Interviewer: A tyrosine one residue from the end of the target chain sits in this site, with hydrophobic and acidic residues around it. The target is a DUF1877 family protein from Listeria, and the binder is a 66-residue minibinder.

Target: MGIIACYMESDISIVNELKKLSGEDCFEYVDELEESETLELFDMDKMWDVLHFFMTTDVSISSREKDLLSKSIYGSCIIEDDMGILSYITLEELSLIVKELDNFDVQKTLENFDPKILEQQEIYPDIWLTEDKEELKNEIIAAYFGLKEFYHHMVTKKKMVVISIYG

Starting binder: MPEFVEEMIGEDFRELYDAAERARESAPPEELRDRLERAAAFFESEGDRAAAIRLRRFMRHLLRKR

This is the structural model for those sequences.
């Protein structure tokens, strides 16, 4: 069970090269960029689906805020969605997303953490009833703060973000 | 659950991932990289380019977690 979400430092030149490719060629180019170790990368591991679930089902958050938070996980512009998801976020939209990440209270949202609901909703990965509850909450919290810190850094560097979810 | 997740979950990759995870606990990082790269190259030589791509991504993920 290894469907991993990676968030990679990018720019318009990289995005334009990816748009020229399709299918397996897209993901091979992402692999080459990651292997080069010339771009910052945040590896969210398998926590992308559950973090997205909490961000989009919190009744105290408006539809506009939920839309921006959803894009923080899956991106705003899809390049490829056959073998997995390949997407990106522009600098302008990243600035809006960072503000919503700053306002999101992950610890308060996780007061309602219920493994039975996650299992019932088929949230990836299939670990909610078998792993330690407090460790799971800590992993979700770490994913949130890791993503937020990474996105703040990209805004400071004036970089775009490429998102790849596959494995 | 995104539809692509259901398509990507397969028993063959589960066994390979479990074996690679056990090797991480017992092998140096360079040896793990070499073993996983040879496995990816094998899938590529068999015409399974998608499997090779997925395995190389998993390899880089495991090496980052050290």
């Amino acid at each position: 069970m290894g469907i991993i979400a990676c968030y990679m430092e990018s720019d318009i030149s990289i995005v334009n090269e990816l748009k020229k490719l399709s299918g397996e060629d897209c993901f091979e180019y992402v692999d080459e960029l990651e292997e080069s170790e010339t771009l910052e990368l945040f590896d969210m591991d398998k926590m992308w689906d559950v973090l997205h679930f909490f961000m989009t089902t919190d009744v105290s958050i408006s539809s506009r805020e939920k839309d921006l938070l959803s894009k923080s996980i899956y991106g705003s512009c899809i390049i490829e969605d056959d073998m997995g998801i390949l997407s990106y976020i522009t600098l302008e939209e990243l600035s809006l997303i960072v503000k919503e990440l700053d306002n999101f209270d992950v610890q308060k949202t996780l007061e309602n953490f219920d493994p039975k609901i996650l299992e019932q909703q088929e949230i990836y990965p299939d670990i909610w009833l078998t792993e330690d509850k407090e460790e799971l909450k800590n992993e979700i919290i770490a994913a949130y703060f890791g993503l937020k810190e990474f996105y703040h850094h990209m805004v400071t560097k004036k970089k775009m973000v490429v998102i790849s979810i596959y494995g | 659950m995104p539809e692509f997740v259901e398509e990507m979950i397969g028993e063959d990759f589960r066994e390979l991932y479990d074996a690679a995870e056990r090797a991480r606990e017992s092998a140096p990082p360079e040896e793990l990289r070499d073993r996983l790269e040879r496995a990816a190259a094998f899938f590529e030589s068999e015409g399974d380019r998608a499997a090779a791509i997925r395995l190389r991504r998993f390899m880089r993920h495991l090496l980052r977690k050290r």

How do they meet?

Designer: Mainly through the binder's third helix, which lies against that tyrosine, Y166, and offers arginines to the target's acids. Every structure and binding outcome here is a computational prediction, not a measurement.

Interviewer: For the first trial, tell me what R57A does to affinity for the target.

Designer: It lowers predicted affinity sharply. Binder R57, in the third helix, hydrogen-bonds to the backbone of target I4, S164 and Y166, rests against C6 and forms a salt bridge with E34. Alanine lacks the reach and polar groups for this, and no reliable pose emerges.

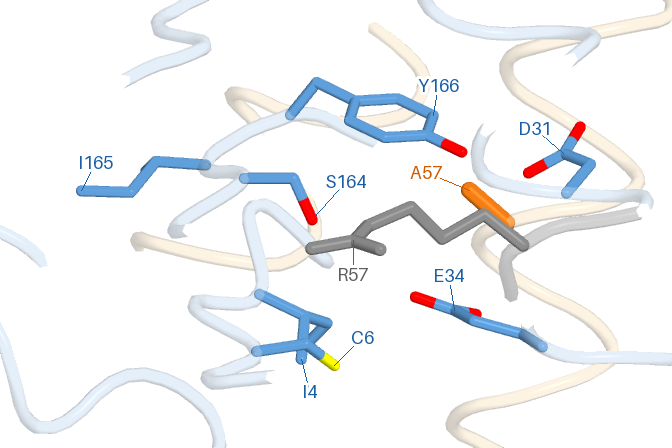
R57A laid onto the earlier pose, with the old side chain gray, the new one orange, and target residues including I4, E34 and Y166 blue. Dashes in these pictures mark polar contacts in a single prediction; the description keeps to bonds found in a majority of the models.

Interviewer: Help me understand how F4Y with R64N affects recognition.

Designer: Predicted recognition suffers badly, with no convincing placement. Binder F4, in the opening loop, has no steady contact, but R64, late in the third helix, lies against target L41 and pairs with D43. Shorter, neutral asparagine cannot keep that salt bridge, a plausible cause.

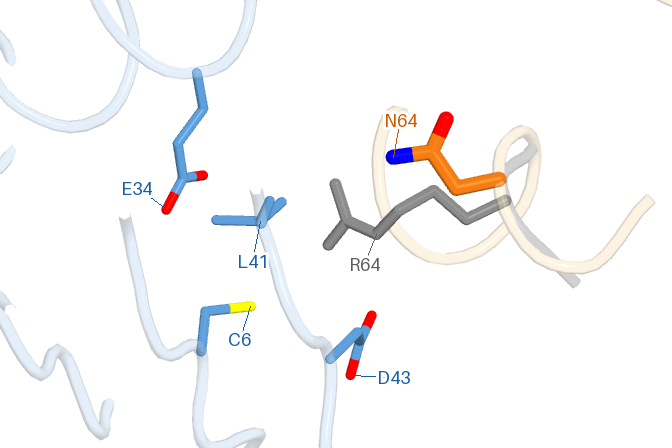
R64N near target E34, L41 and D43.

Interviewer: Does A50R with R57T make a weaker binder?

Designer: Yes, much weaker in the prediction, and the pose is uncertain. Binder A50, in the third helix, only grazes target E24 and M83, so arginine might crowd them. Threonine is probably too short for R57's backbone bonds.

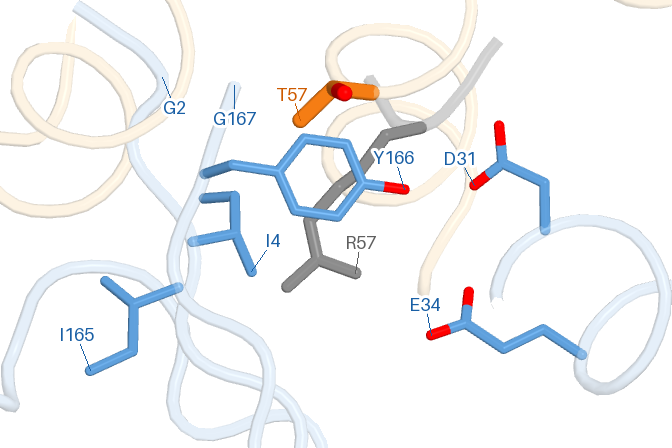
R57T laid onto the earlier pose, near target I4, E34 and Y166.

Interviewer: What do F4L, R14L and R54I together do to affinity?

Designer: They lower predicted affinity greatly, leaving no dependable pose. Binder F4 has no regular partner, R14 in the first helix brushes target M1, and R54 in the third meets G167. Removing positive charge may hurt against this acidic target, but those sparse contacts don't settle it.

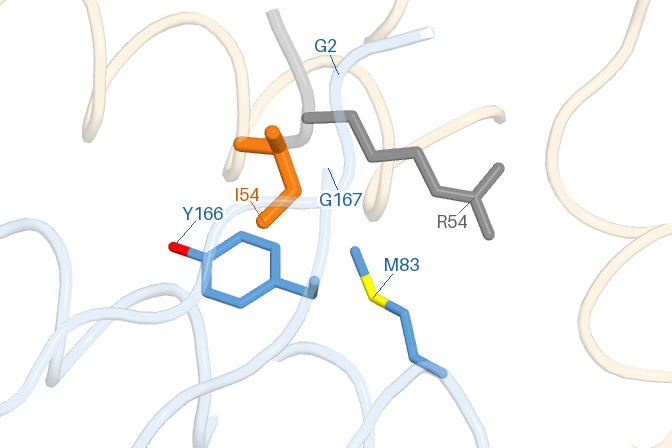
R54I laid onto the earlier pose, near target M83, Y166 and G167.

Interviewer: I wonder how R57K with R64W affects recognition.

Designer: Modelled recognition is far poorer, and the placement unreliable. Lysine keeps the charge at binder position 57 but lacks arginine's flat, branched hydrogen-bonding group. Tryptophan at 64 offers no charge to target D43. Either could be responsible.

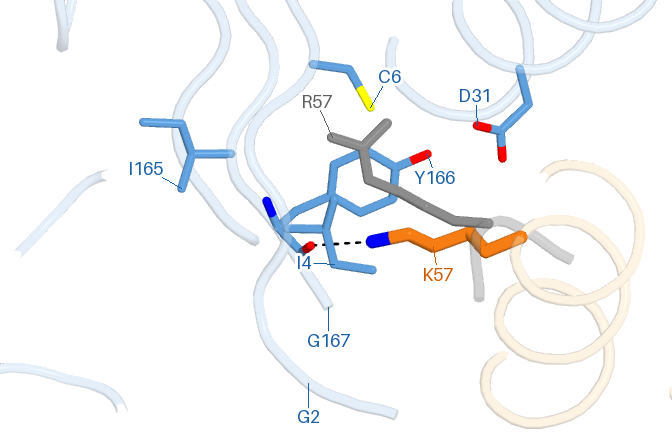
R57K near target I4, C6 and Y166.

Interviewer: Does F4Y with R57Q weaken binding?

Designer: Yes, greatly, by prediction, with no settled pose. The tyrosine alters a binder position without steady contacts. Glutamine can donate hydrogen bonds, but may not line them up with the target backbone as R57 does.

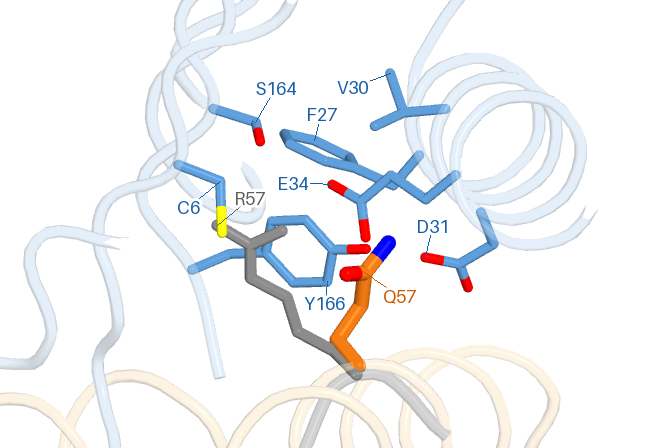
R57Q laid onto the earlier pose, near target E34, S164 and Y166.

Interviewer: Tell me what I9M with R64H does to affinity.

Designer: Computed affinity falls steeply, and no clear pose forms. Binder I9, in the opening loop, has no lasting target contact. Histidine at 64 is shorter than arginine and mostly neutral, so it probably serves target D43 poorly.

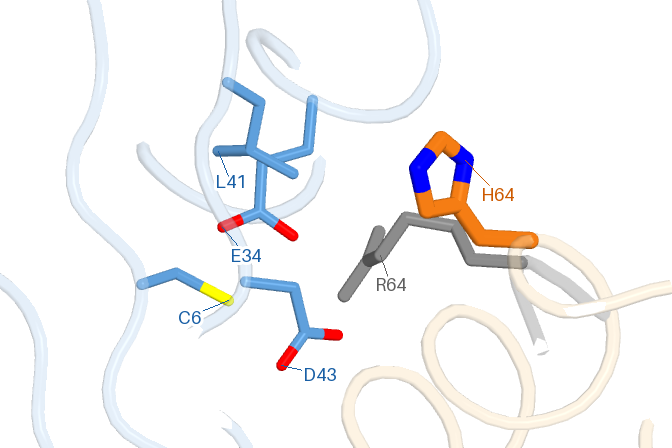
R64H laid onto the earlier pose, near target L41 and D43.

Interviewer: How do A50R and R64M affect recognition?

Designer: Predicted recognition suffers heavily, without a trustworthy placement. Methionine could imitate R64's nonpolar contact with target L41, though not its salt bridge, while arginine again adds bulk beside target M83. The starting binder remains the best design so far.

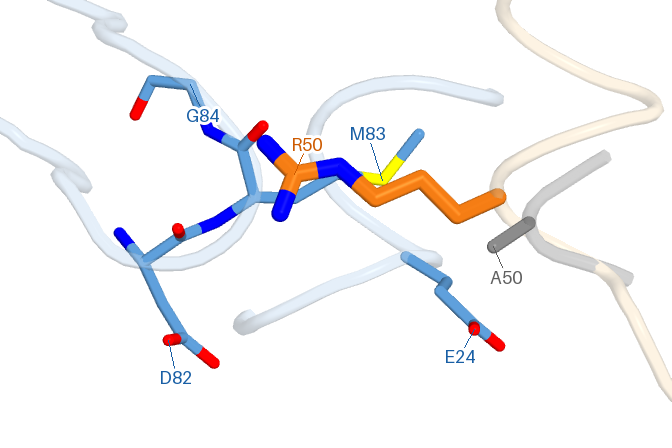
A50R laid onto the earlier pose, near target E24 and M83.

Interviewer: Does E7R make a weaker binder?

Designer: No, a stronger one is predicted. Binder E7, in the opening loop, has no steady partner. Arginine forms a salt bridge with target D82 and hydrogen-bonds to the backbone of D81 and D82. The loop also gains contacts through binder M1, P2 and F4 with target E122, D49 and W48, respectively. The charge reversal seems to anchor it, and E7R carries forward.

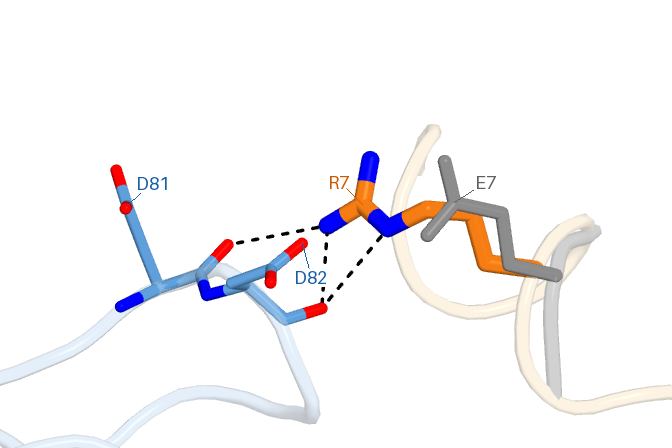
E7R beside target D81 and D82.

Interviewer: What do P2N, A50M and R57L do to affinity?

Designer: They lower predicted affinity drastically against the E7R design, and the pose becomes doubtful. Binder P2 rests against target W48 and D49, and A50 against M83. Asparagine gives up the proline ring, methionine adds bulk, and leucine's side chain cannot make R57's hydrogen bonds. Their effects can't be separated.

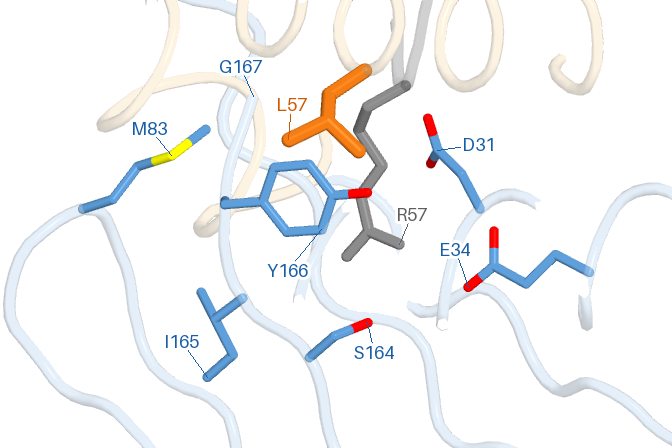
R57L laid onto the earlier pose, near target E34, S164 and Y166.

Interviewer: Help me understand the effect of M1P, E6R and R57H on recognition.

Designer: Predicted recognition improves. Binder P1 still touches target E122, though M1's backbone hydrogen bond goes. E6R turns a like-charge encounter with E122 into a salt bridge. H57 gives up target E34 and S164, yet keeps the backbone bonds to I4 and Y166 and the contact with C6, suggesting that well-placed hydrogen bonds matter more here than charge. Binder P2 also gains target Y74 and I85, and F4 trades W48 for I3. All three substitutions are kept, with no separate credit.

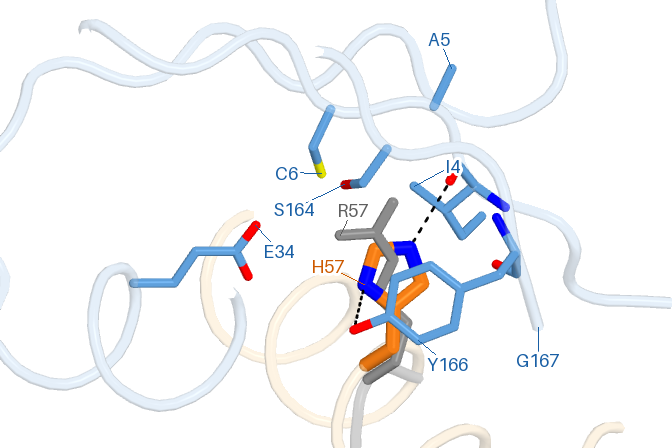
R57H near target I4, C6 and Y166.

Interviewer: Does M8P with Y17R weaken binding?

Designer: No, it strengthens modelled binding. Proline at binder position 8 loses faint contacts with target M83 and G167. In the first helix, Y17 touches target M1, G2 and G167, whereas arginine retains only G2. Elsewhere, binder P1, R7 and R60 gain contact with target D49, D82 and D31, respectively. A stiffer loop or extra positive charge might help, though neither is isolated. This becomes the best design so far.

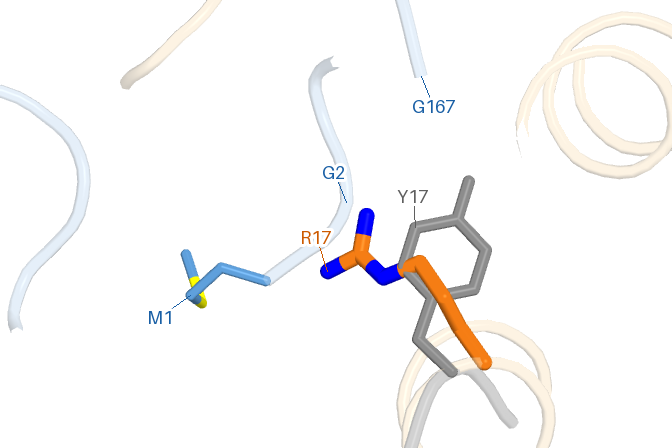
Y17R near target M1, G2 and G167.

Interviewer: Tell me what V5A with K65R does to affinity.

Designer: It leaves predicted affinity about the same. Binder V5, in the loop, nestles against target I3, W48 and Y124, which alanine scarcely reaches. At the end of the third helix, R65 forms a salt bridge with target D45, where K65 makes only glancing contact. The changes may offset each other, or both matter little. The pair isn't kept.

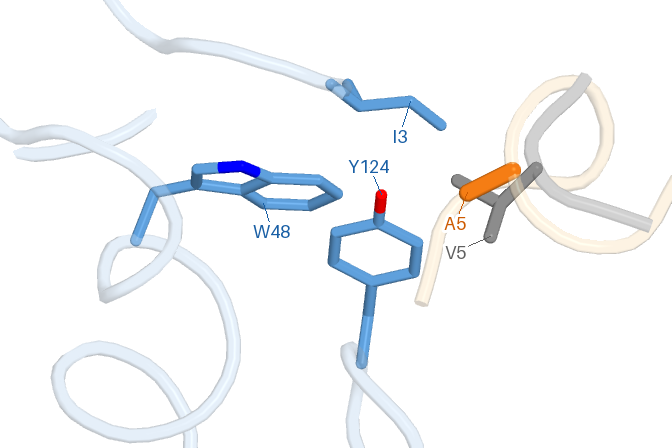
V5A near target I3, W48 and Y124.

Interviewer: And how does V5A with L16V affect recognition?

Designer: Predicted recognition improves, which the contacts don't explain. Alanine again withdraws from target I3, W48 and Y124, and neither residue at binder position 16, in the first helix, steadily touches the target. Binder R6 and E21 even lose salt bridges with target E122 and K46. Both substitutions carry forward.

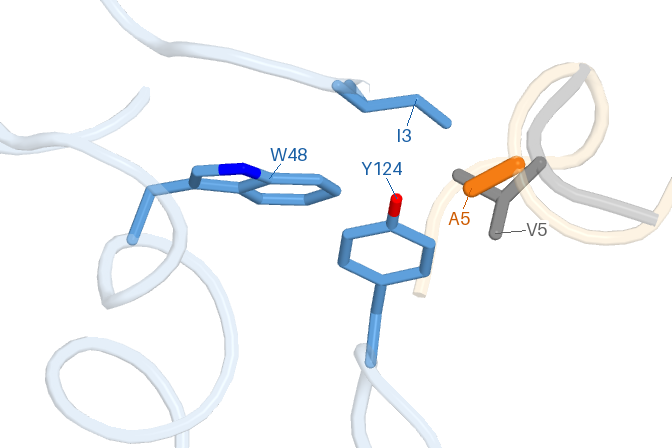
V5A beside target I3, W48 and Y124.

Interviewer: Does R54D with H57Y make a weaker binder?

Designer: Yes, far weaker by prediction, with no credible pose. Binder R54 lies against target M83 and hydrogen-bonds to the backbone of G167. Aspartate cannot donate that bond and brings negative charge to an acidic site. Tyrosine may be too large to reproduce H57's backbone bonds.

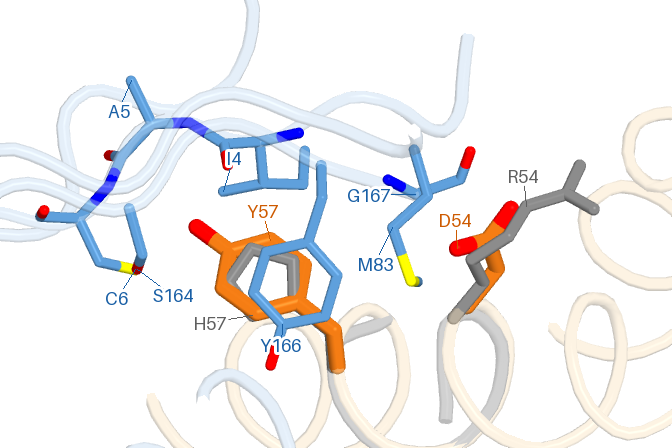
H57Y and R54D laid onto the earlier pose, near target I4, M83, Y166 and G167.

Interviewer: What does R64D do to affinity?

Designer: It lowers predicted affinity severely. Binder R64 pairs with target E34 and D43 and leans on L41. Aspartate holds no steady contact, and the binder adopts a different pose. Repulsion may contribute, but neutral replacements also fare badly, albeit with other substitutions, so a long positive side chain appears to be the need.

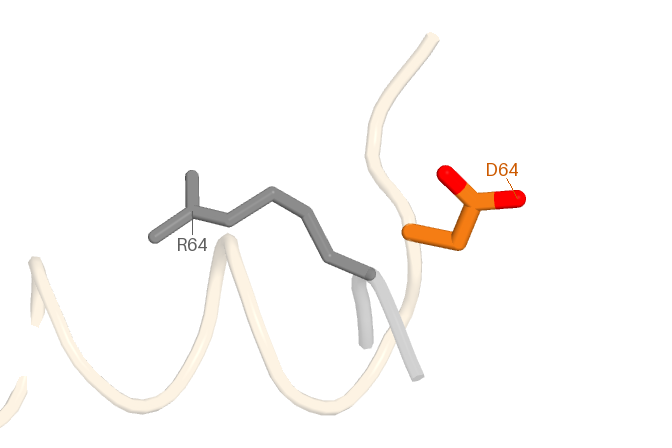
R64D with the old binder laid onto the new pose, where no target residue is close enough to draw.

Interviewer: Which design is best overall?

Designer: The one carrying M1P, V5A, E6R, E7R, M8P, L16V, Y17R and R57H. It is predicted to bind far better than the start, with a confidently modelled interface.

Final binder: PPEFARRPIGEDFREVRDAAERARESAPPEELRDRLERAAAFFESEGDRAAAIRLRHFMRHLLRKR

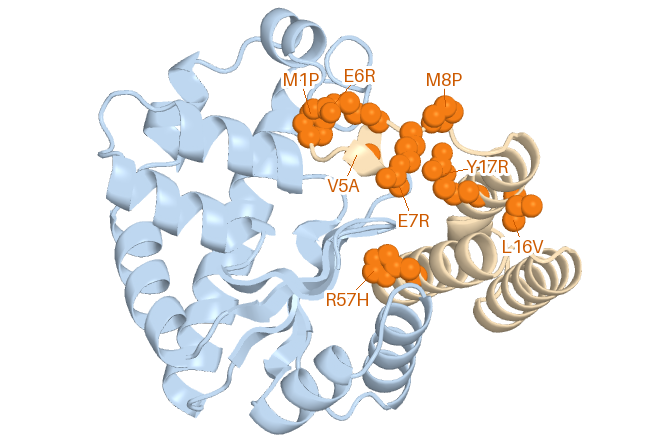
The final complex, with the target pale blue, the binder pale orange and side chains that differ from the start as orange spheres.

Interviewer: So what does this target want from a binder?

Designer: The predictions favor a helix that answers its acids with positive charge: binder R49 for target E24, D25 and E28, R60 for D31 and E35, R64 for E34 and D43, and K65 for D45. Binder H61 hydrogen-bonds to D43 and D45, and I53 supplies nonpolar contact with M83 and Y166. Of these positions, only 64 and 65 are tested by substitution.

Position 57 appears to need histidine or arginine, placed to hydrogen-bond to the backbone of target I4 and Y166. In the opening loop, the predictions favor R7 beside target D82, with P2 and F4 covering the hydrophobic surface around I3, W48 and I85.

They argue against other tested residues at 57 and against shortening or neutralising R64. More tentatively, since those substitutions never come alone, they discourage enlarging A50 or replacing R54.